Interviewer: How does an antibody grip a site that mixes exposed hydrophobic side chains with many acidic ones? The target is a P-II family nitrogen regulator from Neptuniibacter.

Target: MALKKVSAIVDEMRLNFIEDALIQSGVRGYTIHEVRGRGLYNDAYQQRELVNHTQVDVYTSEEQAEKIAELIMDTASQSGDSEGLVAILPVDGLYWMYDRKKATEDDFTFNEWGDDA

Starting Fv: VH: DVQLQESGPSLVKPSQTLSLTCSVTGDPISVKGVSWIRKFPGNRLEYMGYVLDSGETHYNPSLKSRISITRDTSKNQYYLDLNSVTTEDTATYYCANQNFDYWGQGTLVTVSA VL: DIVLTQSPATLSVTPGNSVSLSCRASQSVKRLLHWYQQKSHESPRLLIKYASSLVSGIPSRFRGRGRGTRFRLSINSVETEDFGMYFCQQIYDHVYTFGGGTKLEIK

Computed backbone of the complex, before any changes:
């Protein structure tokens, strides 16, 4: 019954692949934000400046949230660099601006790709 | 529909620079970066590198000292420069968009004295 | 660099029969592997994205599966237009390497 927000901070270099993977899985709605932040590995540079990152937000059903998070993490992965995070947050209510109706789990699609068929 | 097309010389002499252009038409705003790939005689494919709309590049380390990939946003064109070529650089050269949905038709470049 | 090893190098098949092509990665690439078809004098054609996602417009007789280091492309009931070269490509590492290819030819 619950809705979730999947919120990911990812490397901009991987954004095109992440968007492509979401679309290929039937996720049609997502939001991209340019953000600035500081992660664990920034301390190794001895600088305290914020660095630019990309935030991807996806609203979805509770059933699909973990699968979407896994897709984003897998697609954002790159050999030798691991920066960013994915959070899954509860959504108490979500309304469509167009018709003012409350969203339900049936409003969201995710077509999981087969692992081994 | 997005269309990519490679252009440039078909014959280059050893030690010269190979310069190719990838032109994007149809829906060029949807192309956010370009990769260059080449196919050697014998059907072996080699990924060469990319440039993104931001100007960010990444090159195959085997080519890093010789390769430059650039773009001109006002012309919807992307460029490959490969310095100091040898006969080992004879190949068909392709450009493709950032997610590999669209490829050019390829251009054969022969490096010969 | 991540090495992709495709096998067999050549596969002879009578139209109507089914085949399976293998791609092995030297390290895990998760599901970040694409499959291509390339016919003579043509550019590569993307068939399968992310190990198993069929590209729009590609016939459903093509099927990809696998993850980690082992991947397969299956073609059910091979048709005459399916003959040509097949390549796998990983997009996990910055250098998006290709496999050596499998030639699918008529028996």
């Amino acid at each position: 019954m619950a809705l979730k927000k999947v919120s990911a901070i990812v490397d901009e270099m991987r954004l095109n692949f992440i968007e492509d993977a979401l679309i290929q899985s039937g996720v049609r709605g997502y939001t991209i934000h340019e953000v600035r932040g500081r992660g664990l590995y920034n301390d190794a540079y001895q600088q305290r400046e914020l660095v630019n990152h990309t935030q991807v937000d996806v609203y979805t059903s509770e059933e699909q949230a973990e699968k979407i998070a896994e897709l984003i993490m897998d697609t954002a992965s790159q050999s030798g660099d691991s920066e960013g995070l994915v959070a899954i947050l509860p959504v108490d209510g979500l309304y469509w601006m167009y018709d003012r109706k409350k969203a339900t789990e049936d409003d969201f699609t995710f077509n999981e790709w087969g692992d081994d068929a | 529909d997005v269309q990519l097309q490679e252009s440039g010389p078909s014959l280059v002499k050893p030690s010269q620079t190979l310069s190719l252009t990838c032109s994007v038409t149809g829906d060029p705003i949807s192309v956010k970066g370009v990769s260059w790939i080449r196919k050697f005689p014998g059907n072996r494919l080699e990924y060469m590198g990319y440039v993104l709309d931001s100007g960010e590049t990444h090159y195959n380390p085997s080519l890093k000292s010789r390769i430059s990939i650039t773009r001109d946003t006002s012309k919807n064109q992307y460029y490959l420069d490969l310095n100091s070529v040898t006969t080992e650089d004879t190949a068909t050269y392709y450009c493709a968009n950032q997610n590999f949905d669209y490829w050019g038709q390829g251009t054969l470049v022969t490096v010969s004295a | 660099d991540i090495v992709l090893t495709q096998s067999p190098a050549t596969l002879s098949v009578t139209p109507g029969n089914s085949v399976s092509l293998s791609c092995r990665a030297s390290q895990s690439v998760k599901r970040l592997l694409h499959w291509y078809q390339q016919k003579s004098h043509e550019s590569p054609r993307l068939l399968i994205k992310y190990a198993s996602s069929l590209v729009s417009g590609i016939p459903s007789r093509f099927r990809g599966r696998g993850r980690g280091t082992r991947f397969r492309l299956s073609i059910n009931s091979v048709e005459t237009e399916d003959f040509g070269m097949y390549f796998c490509q990983q997009i996990y590492d910055h250098v998006y390497t290709f496999g050596g290819g499998t030639k699918l030819e008529i028996k």

Designer: It has to cover the greasy patches while accommodating the charges around them. All structures and binding effects here are computed, not measured. Numbering runs sequentially along each chain; HC and LC mark the antibody's heavy and light chains, and unprefixed residues are the target's. Initially, HC CDR-H2 meets M13, both CDR3 loops meet F17, and LC CDR-L2 reaches D20 and W113.

Interviewer: How does LC H94D compare with the starting design in affinity?

Designer: The predictions match closely. The CDR-L3 histidine packs against Q78 and hydrogen-bonds to it, whereas aspartate finds no steady partner. That contact seems dispensable, and the start remains our working design.

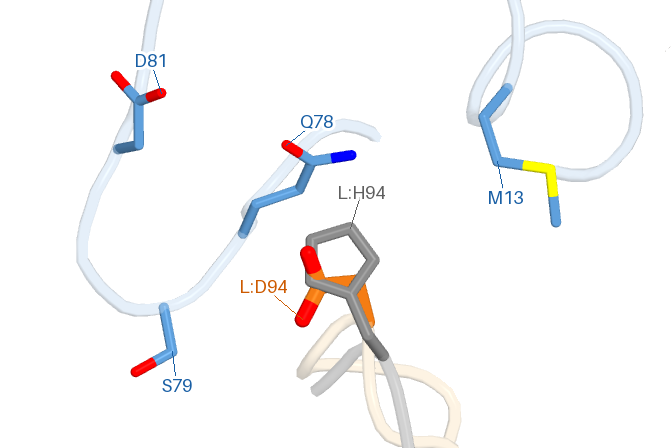
LC H94D near target M13, Q78, S79 and D81, with the old side chain gray, the new one orange and target residues blue. In every panel, a dashed line is a polar contact in that particular model; the text goes by what most predictions agree on, which may be fewer bonds.

Interviewer: Would LC S53D+Y92E mature affinity?

Designer: No, predicted affinity erodes sharply. LC S53 hydrogen-bonds to Q24 and W113, and LC Y92 lies against S77, Q78 and S79. The mutant has no reliable pose. Adding carboxylates near an acidic surface may be costly, but neither mutation is isolated.

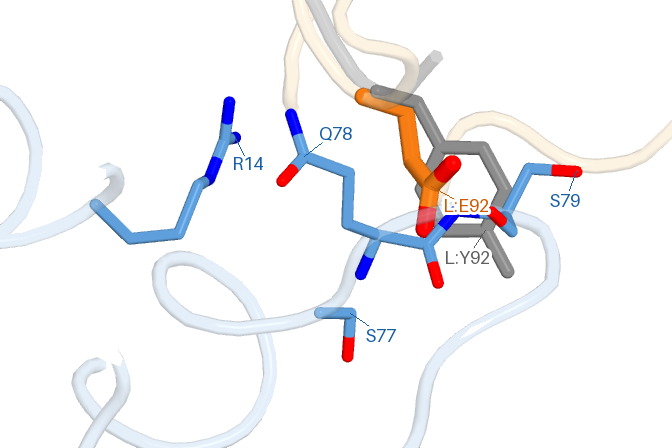
LC Y92E, overlaid on the earlier design's pose, with target R14, S77, Q78 and S79.

Interviewer: Is complex formation favoured by LC Q27E+L32I?

Designer: It is predicted to be essentially unaffected. In CDR-L1, LC position 27 only grazes S79 with either side chain. Isoleucine keeps the leucine's contact with D74 but loses T75. We keep neither mutation.

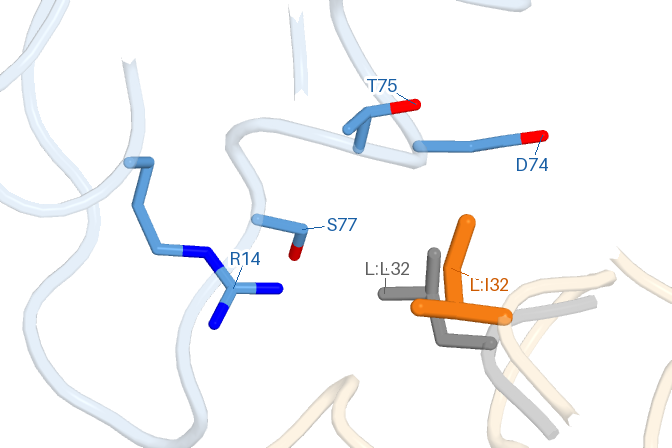
LC L32I with target R14, D74, T75 and S77.

Interviewer: Does HC N99H weaken the interaction?

Designer: No, the modelled interaction hardly changes. The CDR-H3 asparagine just brushes F17 and D20, while histidine rests against N16 and D20. Extra contact alone is apparently insufficient, so asparagine stays.

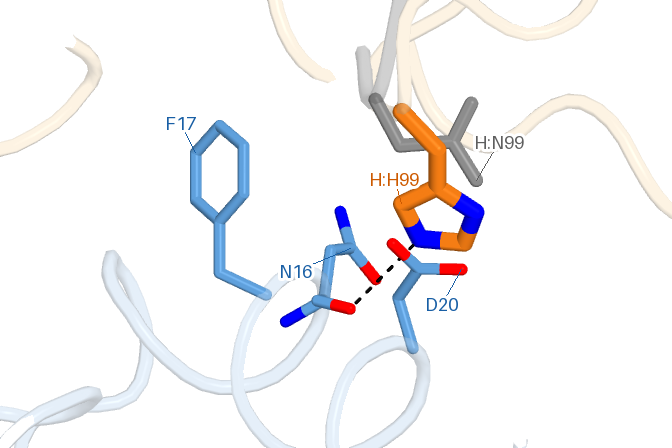
HC N99H with target N16, F17 and D20.

Interviewer: How does LC R31S+S53T compare with the working design?

Designer: It falls far short in predicted affinity. LC R31 forms a salt bridge with D115 and a hydrogen bond to the W113 backbone, and LC S53 also holds W113. No dependable pose emerges for the mutant. Disturbing both contacts with W113 could explain it, though I cannot divide the blame.

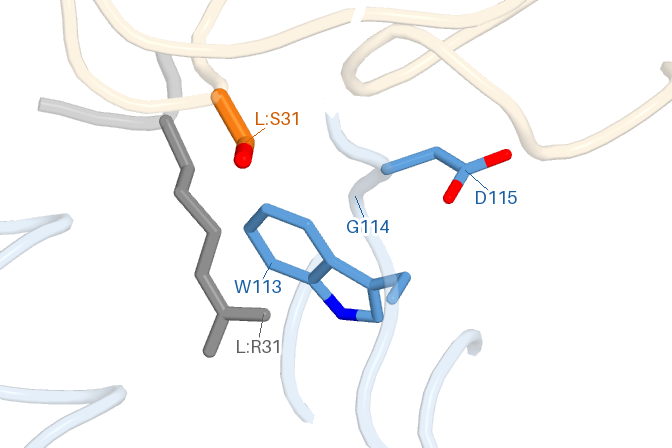
LC R31S with target W113, G114 and D115.

Interviewer: Is HC K32I an affinity-maturing mutation?

Designer: No, computed affinity drops, and the mutant's placement is uncertain. This CDR-H1 lysine scarcely reaches N16, so direct contacts do not explain the loss. Its charge may help near an acidic target.

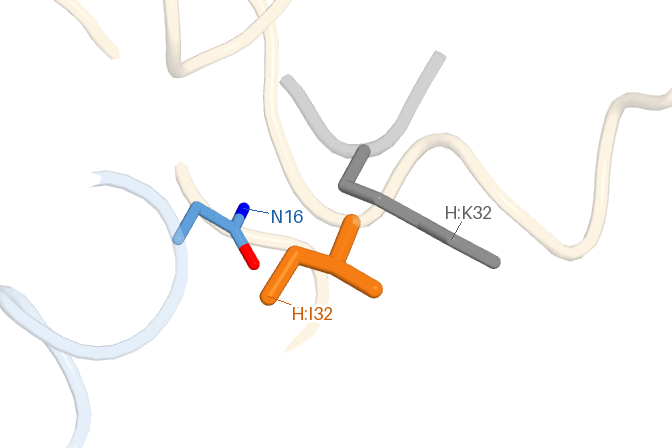
HC K32I with target N16.

Interviewer: Does LC Q27H favour or disfavour the complex?

Designer: Neither, in the prediction. The glutamine's marginal touch on S79 gives way to no lasting contact, as suits a peripheral position. The working design stands.

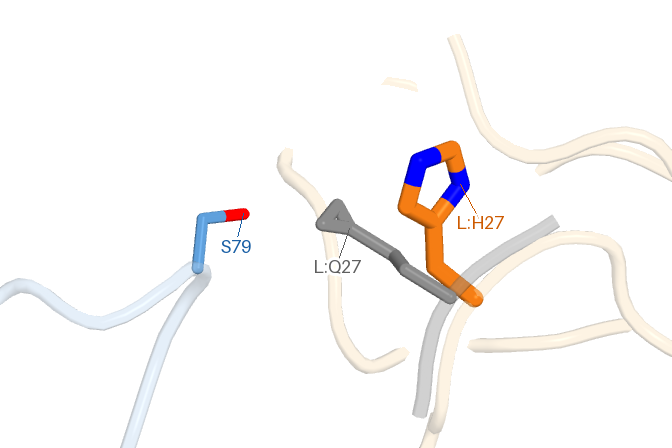
LC Q27H with target S79.

Interviewer: Does LC L32Q+Y50S+S53Y loosen binding?

Designer: Yes, it is expected to weaken binding. LC Y50 hydrogen-bonds to D20 and the F17 backbone, and packs against D20, A21 and W113. Serine could hardly span all that. But LC L32, against D74 and T75, and LC S53 change too, and without a trustworthy pose the cause stays open.

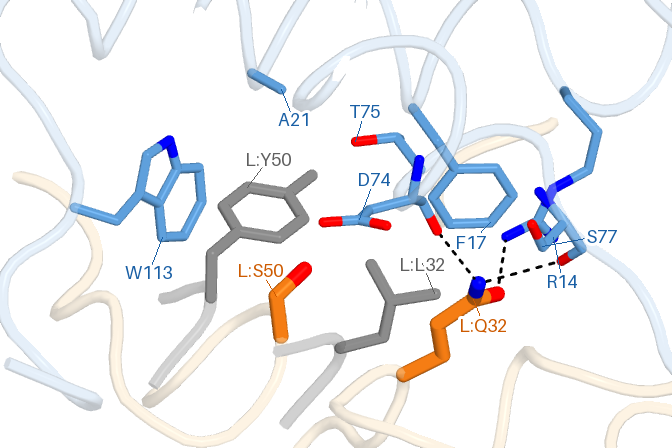
LC L32Q+Y50S with target R14, F17, A21, D74, T75, S77 and W113.

Interviewer: Where does HC Y50F + LC Y96F stand against the working design?

Designer: It outperforms it in predicted affinity and takes its place. The rings still meet M13 and F17, respectively. Shedding hydroxyls plausibly makes them easier to bury against these nonpolar side chains, although only the pair is tested. Nearby, HC L52 and HC S54 gain contacts with E12, and HC H58 with M13.

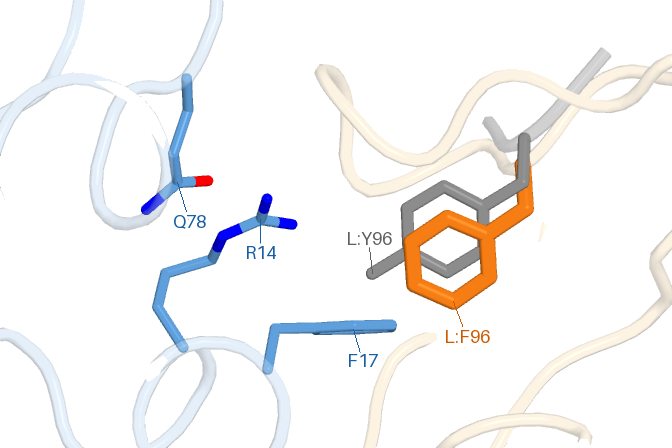
LC Y96F with target R14, F17 and Q78.

Interviewer: Would LC Q27N mature affinity?

Designer: No, predicted affinity stays flat. In this working design the glutamine hydrogen-bonds to S79, and the shorter asparagine loses that bond, evidently at little cost. Glutamine stays.

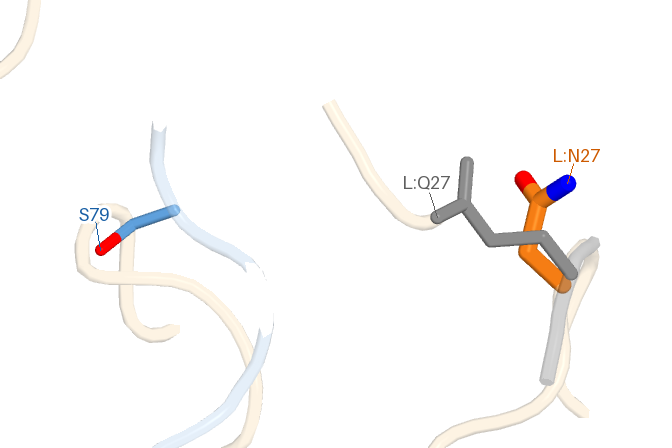
LC Q27N with target S79.

Interviewer: On this background, is complex formation favoured by LC H94D?

Designer: It is favoured in the model, so we carry it forward. Histidine's contacts with M13 and Q78 give way to a salt bridge with R14 and a hydrogen bond to S77. The same mutation was neutral earlier, when it found no partner. The phenylalanines may shift the interface enough for the carboxylate to reach R14.

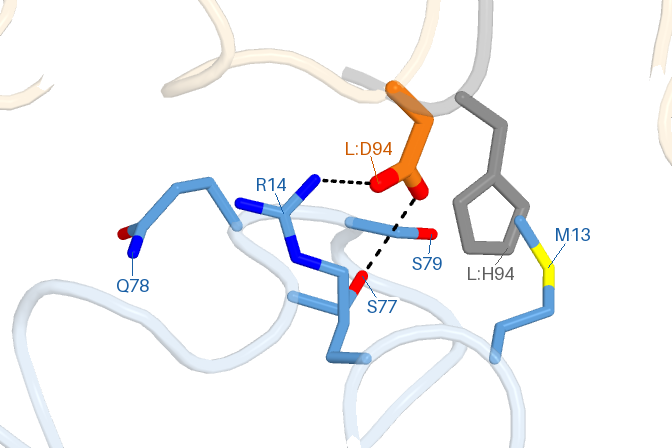
LC H94D with target M13, R14, S77, Q78 and S79.

Interviewer: Does LC K49R weaken the interaction?

Designer: Yes, greatly, according to the prediction. Arginine keeps this framework lysine's salt bridge with D20, but both it and LC Y50 lose contact with Q24. The bulkier guanidinium may fit poorly, though those changes hardly explain so large a drop.

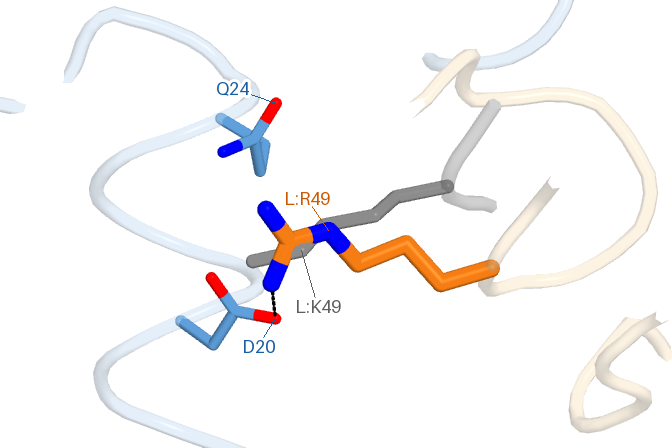
LC K49R with target D20 and Q24.

Interviewer: How does HC E56K+N99L + LC S53I compare?

Designer: It is predicted to bind more tightly and becomes the working design. At HC position 56, a glutamate uncomfortably near E12 becomes a lysine that packs against E12 and forms a salt bridge with D11. HC L99 gives up asparagine's hydrogen bond to the N16 backbone but covers N16, F17 and D20. LC I53 packs against Q24 and W113, which serine by now only skims. Better charge pairing and added burial are both plausible, but no mutation earns individual credit.

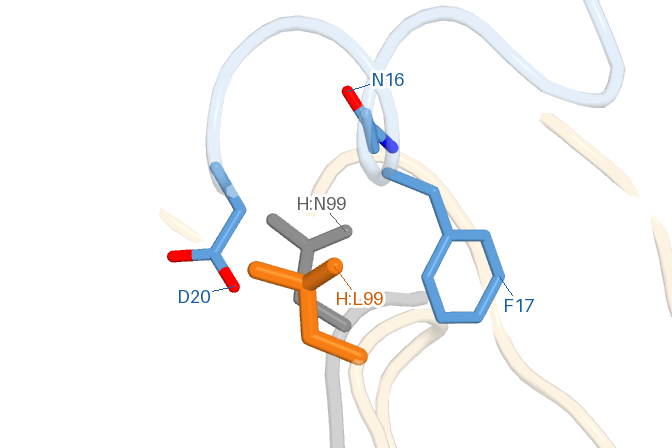
HC N99L with target N16, F17 and D20.

Interviewer: Would LC I91Q count as affinity-maturing?

Designer: No, computed affinity is about level. Glutamine still lies against F17, and the hydrogen bond to R14 survives, being made by the antibody's backbone. HC F100 loses its F17 contact, while LC Y50 gains a bond to the A21 backbone. Isoleucine stays.

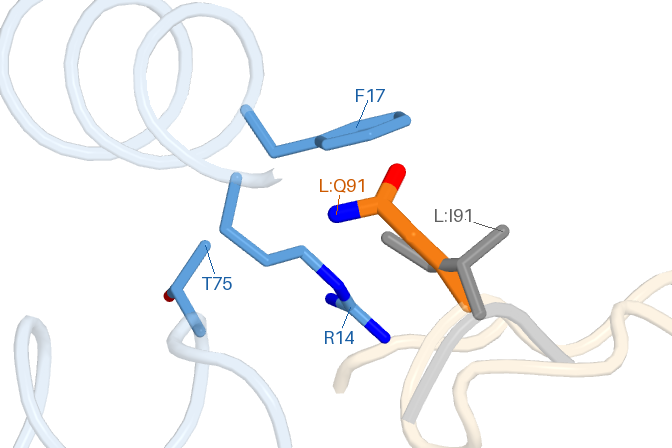
LC I91Q with target R14, F17 and T75.

Interviewer: Is the complex favoured or disfavoured by LC R31Y+I91R?

Designer: Neither, as modelled, so we leave both out. LC R31 now only packs against W113, without its initial salt bridge; tyrosine preserves that packing and adds D74. LC R91 retains the backbone bond to R14 and the F17 contact, suggesting that this position tolerates varied side chains.

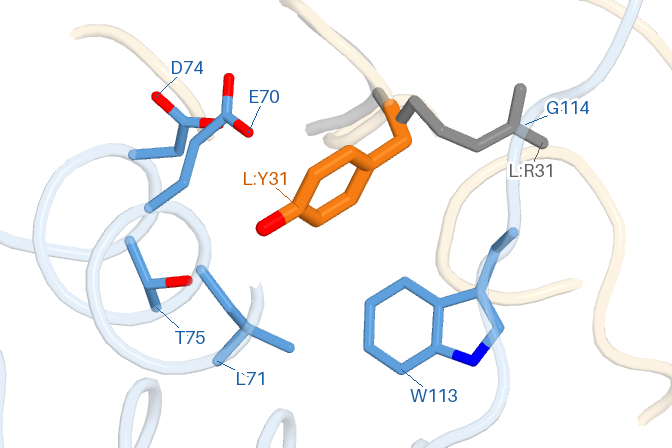
LC R31Y with target E70, L71, D74, T75, W113 and G114.

Interviewer: Which design comes out best overall?

Designer: The one carrying HC Y50F+E56K+N99L and LC S53I+H94D+Y96F. It is predicted to bind far better than the start, with a confidently modelled interface.

Final Fv: VH: DVQLQESGPSLVKPSQTLSLTCSVTGDPISVKGVSWIRKFPGNRLEYMGFVLDSGKTHYNPSLKSRISITRDTSKNQYYLDLNSVTTEDTATYYCANQLFDYWGQGTLVTVSA VL: DIVLTQSPATLSVTPGNSVSLSCRASQSVKRLLHWYQQKSHESPRLLIKYASILVSGIPSRFRGRGRGTRFRLSINSVETEDFGMYFCQQIYDDVFTFGGGTKLEIK

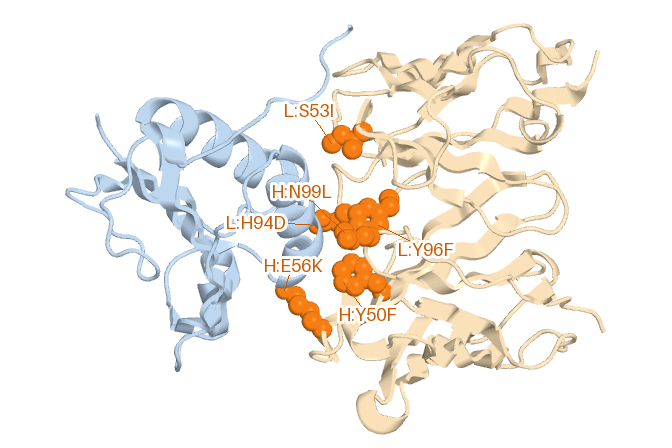
The final complex, with the target pale blue, the binder pale orange and side chains that differ from the start as orange spheres.

Interviewer: What does this target want from a binder?

Designer: The predictions favor nonpolar cover for its hydrophobic residues: HC F50 on M13, HC L99, HC F100 and LC F96 around F17, and LC I53 on W113. LC Y50 ties that packing to a hydrogen bond with D20. Around these, they favor charges with specific partners: HC K56 with D11, LC K49 with D20, LC K30 with D74, and LC D94 with R14, where the geometry allows. Several of these preferences come from combined mutations or contacts alone. LC positions 27 and 91 look permissive.

They argue against arginine at LC 49 and isoleucine at HC 32 and, less specifically, against combinations that add acids at LC 53 and 92 or shrink LC R31 or LC Y50 to serine.